# Side-chain changes in a minibinder against a TACK group ribosomal-protein-alanine N-acetyltransferase

Target, ribosomal-protein-alanine N-acetyltransferase: MQVAFRRATDRDIEEIARLERSLFGVDAYSRSLLHYLLRNADFFEVAVDEGRGLVVGYIIGEVRGSVGHLISIGVDRRYQRRGIGSGLLGRFIGFLKERGVGKAYLEVSVNNSQAVRFYEKHGFRVLGRVGSYYSDGSDAYVMLLEL

Starting binder: EERREFIRELFKEFRAYYGFPDREEIEELVERFFEWLENNEEFPGDPDDFNQRELAQLAWFFLLEEARR

Structure prediction before any mutation:
């Protein structure tokens, strides 16, 4: 399996929306918001299975002044645990470092222990919580990475 | 109403965690956010269809735009 990383385009939005729905359910970003993010976010890449021509992962991030913000990251469930998520995140972190960004933040469900462990493996630490962030009333952790 | 309460609390948290200046009344900021959202031509369709995670992300973008003024 060969996976390539590249900038997202409008043609990718349908596949990204499908992945968002699979991973986030009722809290998934809509096609409308994904198009907005494609035009307005600072970093938007996809991971592609080159043999099949399929989008199997995506990452969206932005820079606000001297701070980075990870908006979303997702990997097709059938392709998880193969380093794709680490590859996507590593490219975003590299993008931040190239710009002299010293900190990155993200929000993640307190109930998503797998994602929390993934971010901790990459140096993120829980900084705090935001109450009732998701549709089911669950909180989000705010996690911080110092670069 | 519930959406306004969510955004109100979210703006308080954003000031606390991310260091936004704490000189504006939260209610005025909330009112301007929803006005910005309703008048944003990049969002065809009804803003009431955005879920909470989407609203939170739009709140981030709104604060970025306000910080640039």
């Amino acid at each position: 399996m060969q996976v390539a990383f590249r900038r997202a385009t409008d043609r990718d939005i349908e596949e990204i929306a499908r992945l968002e729905r699979s991973l986030f359910g009722v809290d998934a970003y809509s096609r409308s918001l994904l198009h907005y993010l494609l035009r307005n976010a600072d970093f938007f890449e996809v991971a592609v299975d080159e043999g099949r021509g399929l989008v199997v992962g995506y990452i969206i991030g932005e820079v606000r002044g001297s701070v980075g913000h990870l908006i979303s990251i997702g990997v097709d469930r059938r392709y998880q645990r193969r380093g794709i998520g680490s590859g996507l995140l590593g490219r975003f972190i590299g993008f931040l470092k190239e710009r002299g960004v010293g900190k990155a933040y993200l929000e993640v469900s307190v109930n998503n222990s797998q994602a929390v462990r993934f971010y901790e493996k990459h140096g993120f630490r829980v900084l705090g919580r935001v109450g009732s962030y998701y549709s089911d009333g669950s909180d989000a952790y705010v996690m911080l990475l110092e670069l | 109403e519930e959406r306004r309460e969510f955004i109100r609390e979210l703006f308080k948290e954003f000031r606390a965690y991310y260091g936004f200046p704490d000189r504006e009344e939260i209610e005025e900021l909330v009112e301007r956010f929803f006005e910005w959202l309703e008048n944003n031509e990049e969002f065809p369709g009804d803003p009431d269809d955005f879920n909470q995670r989407e609203l939170a992300q739009l709140a981030w973008f709104f604060l970025l735009e306000e910080a640039r003024r």

The structures and binding effects described here, however plausible, were computed and not measured.

## Candidate 1: Tyr18Asp

Tyr18, in the binder's first helix, packed on target Tyr105 and Val142 and hydrogen-bonded to Glu107 and Arg64. With aspartate there, the candidate scored level with the starting design, which remained the reference. Asp18 gave up those contacts for a salt bridge to target Lys103, which may have offset the loss.

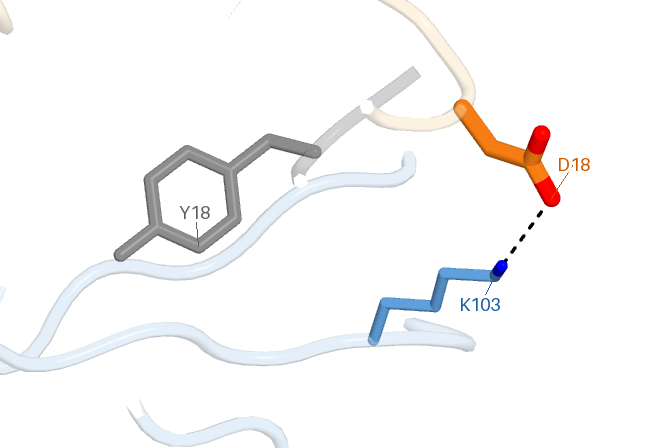
Tyr18Asp near target Lys103, with the old binder laid onto the new pose, the old side chain gray, the new one orange and target residues blue. The close-ups each come from a single predicted structure, whose polar contacts are dashed; the discussion ignores those that don't recur across predictions.

## Candidate 2: Ala67Glu

Ala67, near the end of the binder's third helix, had no steady target contact. The glutamate candidate outperformed the reference in silico and replaced it. Glu67 formed a salt bridge with target Arg64, probably because the longer, acidic side chain could reach a charge that alanine could not. Binder Glu42 also paired with target Arg39.

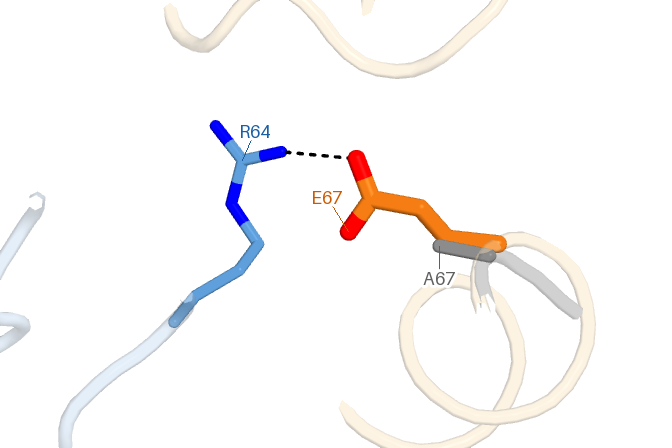
Ala67Glu beside target Arg64.

## Candidate 3: Glu42Asp

The binder's loop residue Glu42 packed on target Tyr36, paired with Arg39 and hydrogen-bonded to Asn40. Shortening it to aspartate made predicted binding weaker. Asp42 kept only the Tyr36 contact, suggesting that the shorter acid reached its polar partners less easily in this design.

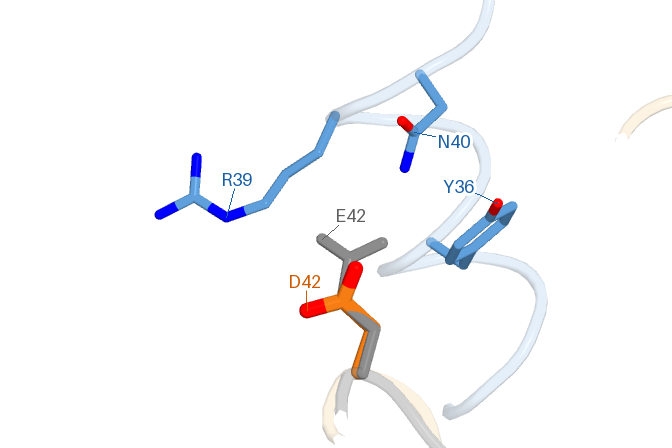
Glu42Asp with target Tyr36, Arg39 and Asn40.

## Candidate 4: Phe20Trp/Gln57Trp

Binder Phe20, in a loop, lay against target Arg64, and Gln57, in the third helix, against Tyr29 and Ile71. With tryptophan at both, the candidate scored far below the reference. Trp57 spread across target Leu33, Tyr36, Leu37, Glu62 and Ile71, but Trp20 held no steady contact and binder Tyr18 lost its hydrogen bonds. The added bulk may have disturbed the fit, though neither change was tested alone.

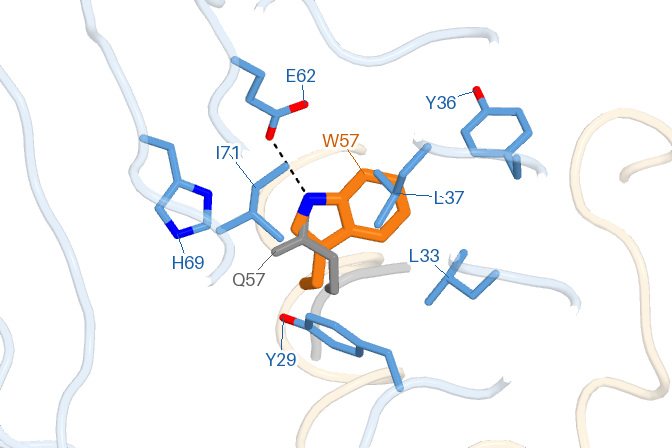
Gln57Trp among target Tyr29, Leu33, Tyr36, Leu37, Glu62 and Ile71.

## Candidate 5: Phe6Met/Phe61Val

Phe6, in the binder's first helix, touched target Tyr133, while Phe61, in the third, packed on Tyr36, Leu37, Asn40, Glu62 and Ile71. The methionine and valine pair was predicted to bind much more weakly. Met6 only grazed the target, and Val61 retained just Tyr36. Valine probably left much of the ring's space unfilled, although the two effects were not separated.

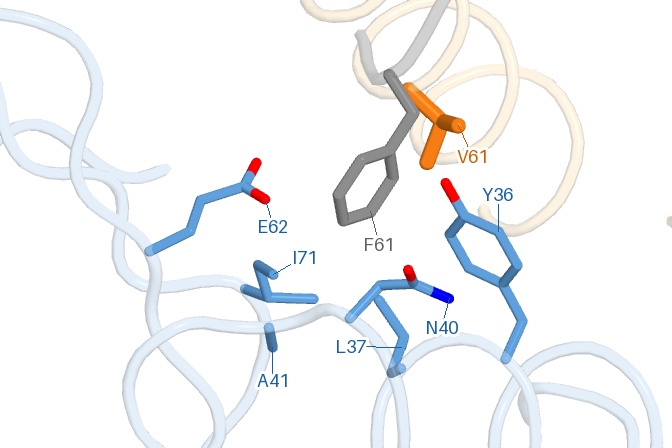
Phe61Val with target Tyr36, Leu37, Asn40, Glu62 and Ile71.

## Candidate 6: Phe43Ile/Trp60Ser

Binder loop residue Phe43 rested on target Tyr36. Trp60, in the third helix, packed on target His69 and hydrogen-bonded to Glu62. Changing them to isoleucine and serine proved inferior by the score. Ile43 still met Tyr36, and Ser60 hydrogen-bonded to Glu62 and Arg64 but left His69. Those bonds may have been a poor substitute for ring packing.

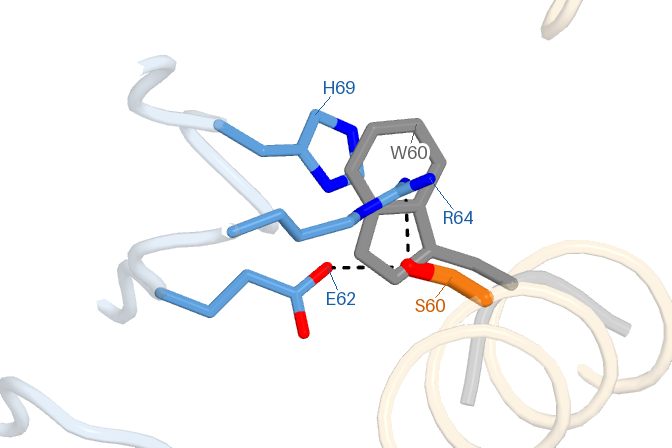
Trp60Ser with target Glu62, Arg64 and His69.

## Candidate 7: Leu58Ile/Leu64His

In the binder's third helix, Leu58 packed on target Leu33 and Tyr36, and Leu64 on Arg64. The candidate with isoleucine and histidine underperformed in silico. His64 kept its contact, whereas Ile58 merely brushed Leu33, and binder Phe20 came off Arg64. Branching close to the backbone may have suited position 58 poorly, but either change could have been responsible.

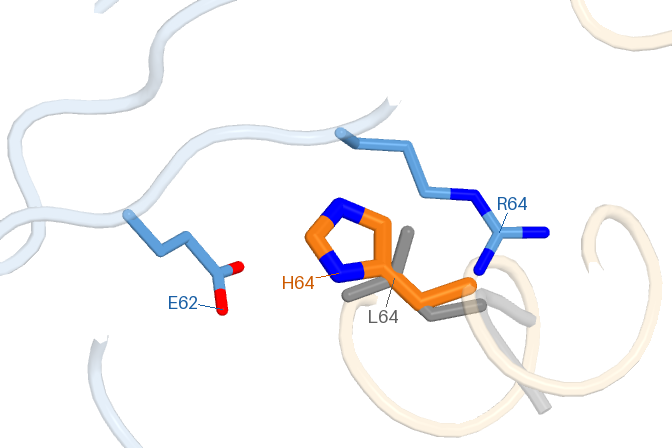
Leu64His near target Glu62 and Arg64.

## Candidate 8: Phe6Ser/Glu13Arg

In the binder's first helix, Phe6 touched target Tyr133 and Glu13 touched Val130. With serine and arginine in their places, predicted binding was weaker. Arg13 stayed on Val130, Ser6 scarcely reached Ser132, and binder Gln52 lost backbone hydrogen bonds to target Tyr133 and Tyr134. A looser hold on that target loop was one possible cause.

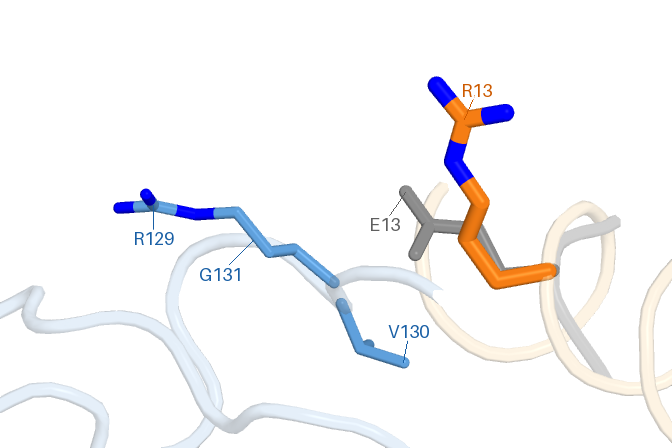
Glu13Arg with target Arg129, Val130 and Gly131.

## Candidate 9: Phe43Leu/Trp60Tyr

Binder Phe43, on target Tyr36, became leucine, and Trp60, against His69 and Glu62, became tyrosine. This candidate was predicted to bind more tightly and became the reference. Leu43 and Tyr60 preserved the packing on Tyr36 and His69, and binder Leu64 gained contact with target Glu62. A smaller ring at 60 may have let the helix settle without abandoning His69, but the gain belonged to the pair.

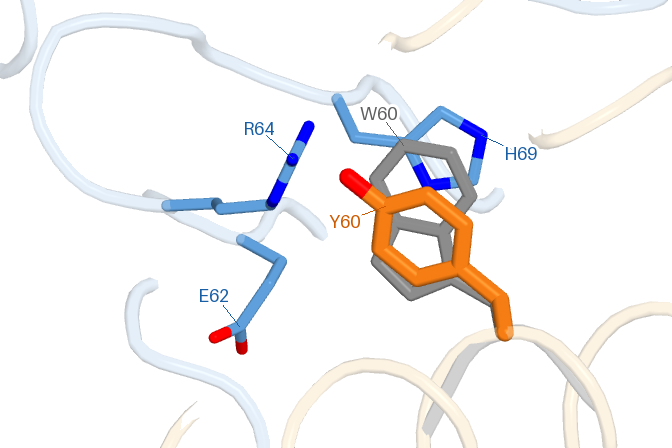
Trp60Tyr with target Glu62, Arg64 and His69.

## Candidate 10: Glu42Asp

In the new reference, binder Glu42 packed on target Tyr36 and hydrogen-bonded to Asn40. Aspartate scored about the same and was not kept. Asp42 lost Asn40 but gained a salt bridge and a backbone hydrogen bond to target Arg39. The cost of the shorter acid seemed to depend on whether it could reach that arginine.

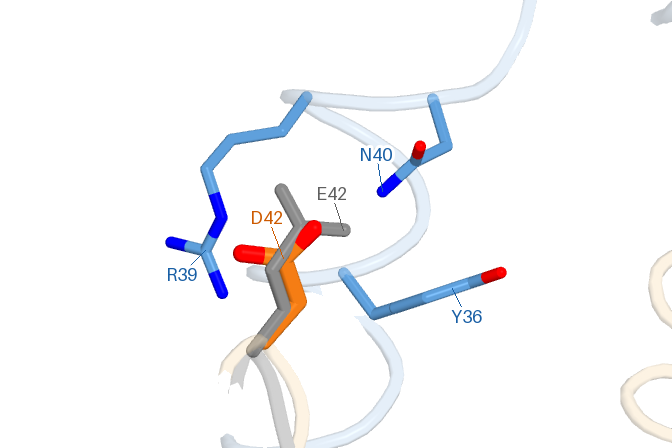
Glu42Asp with target Tyr36, Arg39 and Asn40.

## Candidate 11: Glu13His

Binder Glu13 packed on target Val130. Histidine left predicted binding essentially unchanged, so the reference stood. His13 touched Val142 as well as Val130, but the extra packing apparently added little.

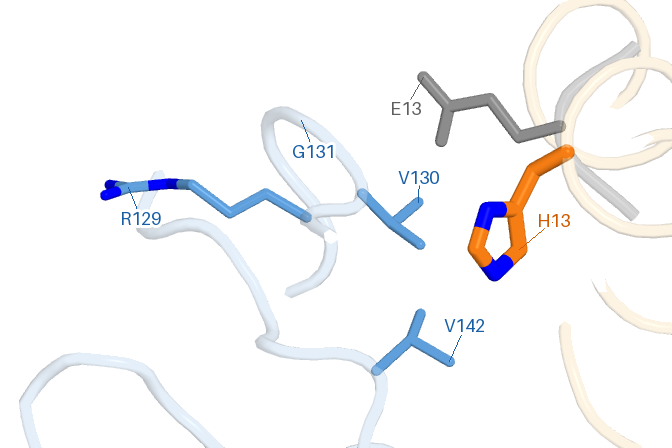
Glu13His with target Val130 and Val142.

## Candidate 12: Leu64Val

Binder Leu64 lay against target Glu62 and Arg64. The valine candidate was comparable by the score and was set aside. Val64 kept only Arg64, suggesting that this position's contact with Glu62 was dispensable.

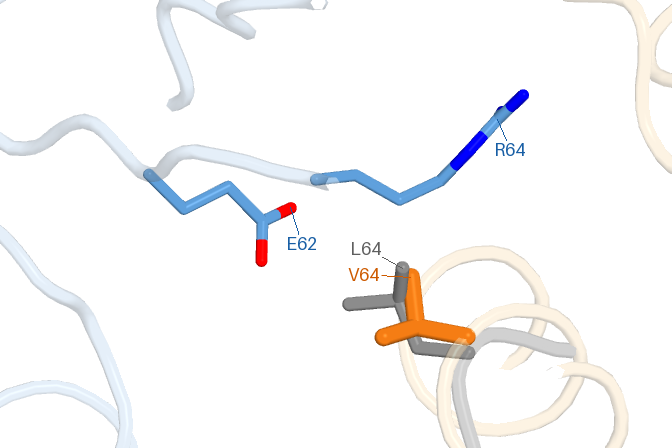
Leu64Val with target Glu62 and Arg64.

## Candidate 13: Phe6Gln/Glu13His

Binder Phe6, on target Tyr133, became glutamine, and Glu13, on Val130, became histidine. The pair was superior by the score and became the reference. Gln6 made only glancing contact with Ser132 and Tyr133. His13 packed on Val130, Val142 and Glu107 and hydrogen-bonded to Glu107, while binder Tyr18 gained target His69. Since histidine alone had been neutral, Gln6 appeared to matter, perhaps by letting the first helix sit differently on the target's strands.

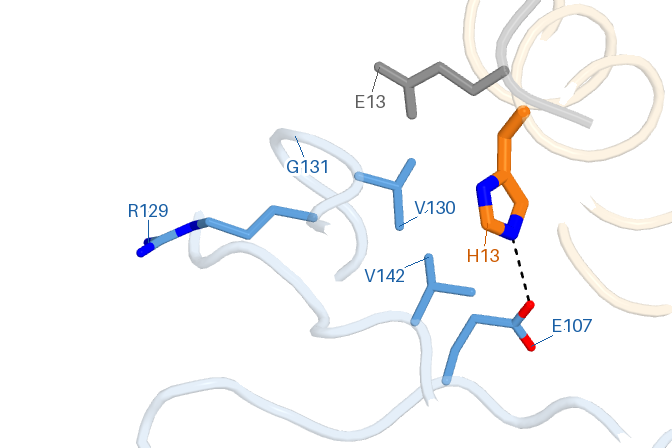
Glu13His with target Glu107, Val130 and Val142.

## Candidate 14: Phe20Gln/Asn40Phe

In the binder's loops, Phe20 packed on target Arg64 and Asn40 lightly touched Tyr36. Changing them to glutamine and phenylalanine made predicted binding far weaker. Phe40 packed on Tyr36, but Gln20 hardly met Arg64, and binder His13 and Tyr18 lost packing on target Glu107. Both replacements of Phe20 had lost the Arg64 packing, hinting that it mattered, though each came with a second change.

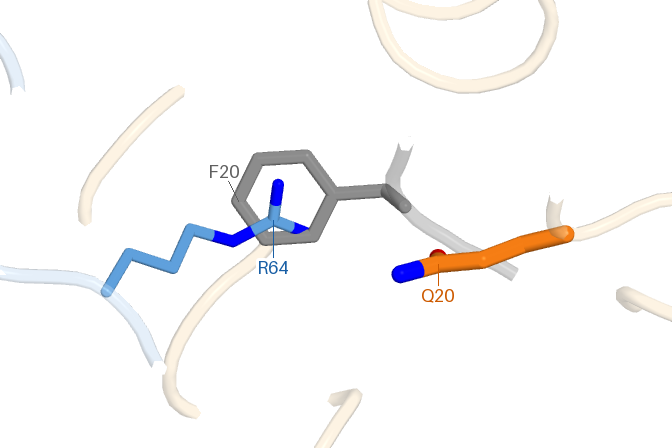
Phe20Gln near target Arg64, with the old binder laid onto the new pose.

## Candidate 15: Gln57Ile

Binder Gln57 packed on target Tyr29 and Ile71 and hydrogen-bonded to Tyr133. Isoleucine performed on a par with the reference in silico and was not adopted. Ile57 kept the packing without the hydrogen bond, which therefore seemed inessential.

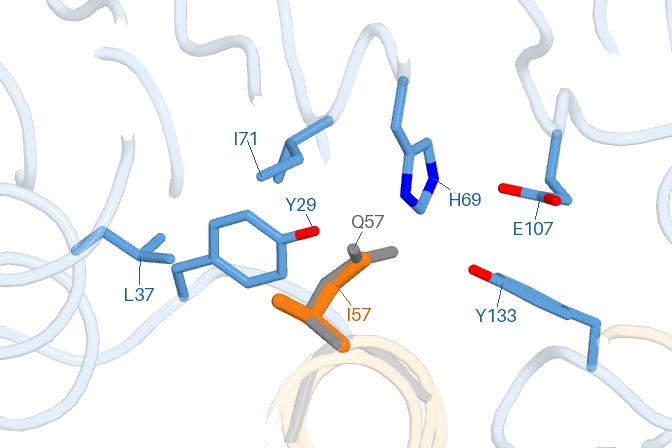
Gln57Ile with target Tyr29, Ile71 and Tyr133.

## Candidate 16: Gln57Lys

The same binder glutamine, against target Tyr29, Ile71 and Tyr133, became lysine. The candidate was predicted to bind about as tightly, and glutamine stayed. Lys57 kept those partners and added a hydrogen bond to His69 and a salt bridge to Glu107. The cost of shielding a charge from water may have cancelled the benefit.

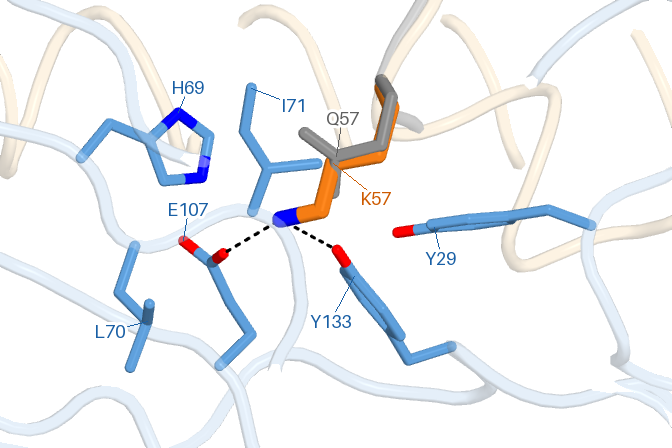
Gln57Lys with target Tyr29, His69, Ile71, Glu107 and Tyr133.

## Candidate 17: Gln52Asn/Ala56Asn

In the binder's third helix, Gln52 hydrogen-bonded to the backbone of target Ser132 and packed on Tyr134 and Ser135, while Ala56 lay on Tyr133. With asparagine at both, the candidate scored below the reference. The new residues hydrogen-bonded to target Tyr133, Tyr134 and Ser135, but the Ser132 bond disappeared and binder His13 and Tyr18 lost packing on Glu107. Asparagine's low helix propensity may also have contributed.

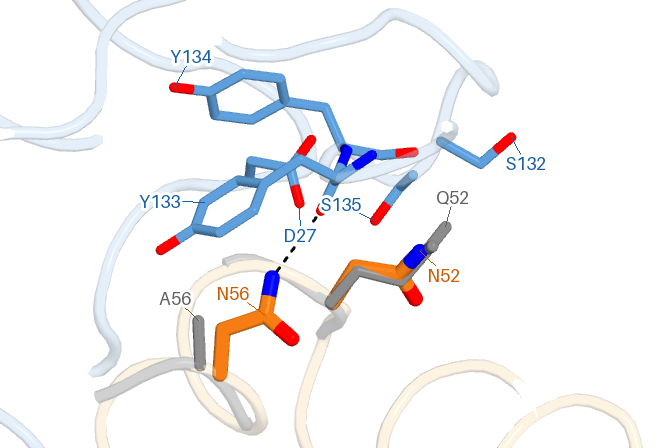
Gln52Asn/Ala56Asn along target Ser132, Tyr133, Tyr134 and Ser135.

## Candidate 18: Phe14Arg/Gln57Glu

Phe14, in the binder's first helix, skimmed target His69 and Glu107, and Gln57 contacted Tyr29, Ile71 and Tyr133. The arginine and glutamate pair was predicted to bind more weakly. Arg14 formed a salt bridge with Glu107, but Glu57, though hydrogen-bonded to His69, sat close to that same acid. Repulsion was a plausible cause, as was the loss of the Phe14 ring.

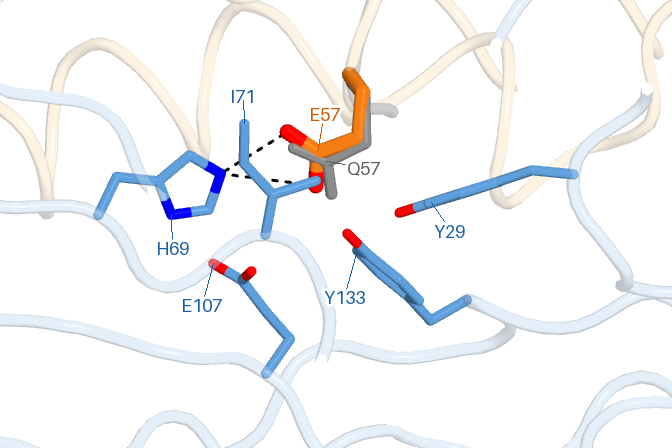
Gln57Glu with target Tyr29, His69, Ile71 and Glu107.

## The resulting design

Candidate 13 was the best overall, carrying Phe6Gln/Glu13His/Phe43Leu/Trp60Tyr/Ala67Glu. It scored far above the starting design, and its interface was predicted with confidence.

Final binder: EERREQIRELFKHFRAYYGFPDREEIEELVERFFEWLENNEELPGDPDDFNQRELAQLAYFFLLEEERR

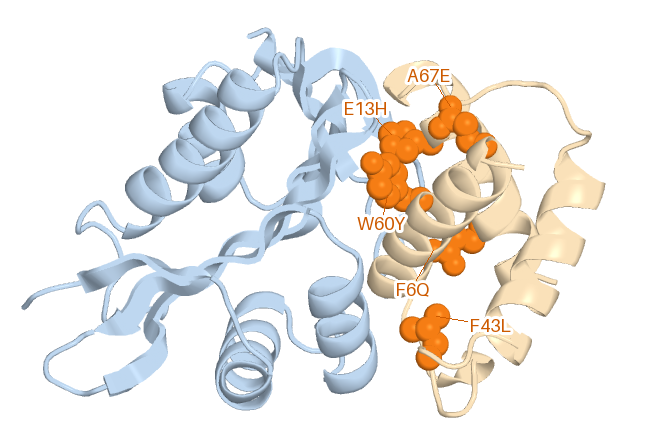
The final complex, with the target pale blue, the binder pale orange and the side chains that differ from the start as orange spheres.

## What the predictions favored

The binder's third helix carried much of the modelled interface. Its Asn51 to Glu54 stretch supplied polar contacts, including a salt bridge from Arg53 to target Glu20, though only Gln52 was varied there. Hydrophobic Leu43, Leu58 and Phe61 gathered around target Tyr36, and an aromatic ring at binder position 60 covered His69. Around target Arg64, the predictions favored an acid at binder position 67 and retaining Phe20, with leucine or valine at 64.

In the first helix, they favored Gln6 together with His13, which joined Tyr18 at target Glu107, while Tyr17 packed on Tyr105, Leu127 and Val142. Binder position 57 accepted glutamine, isoleucine or lysine, and glutamate was the safer acid at 42.

Judging from paired changes, the things to avoid were small residues at binder positions 60 and 61, replacement of Phe20, tryptophan or an acid at 57, isoleucine at 58, and asparagines at 52 and 56. Added contacts often brought no predicted gain, particularly when existing packing was lost.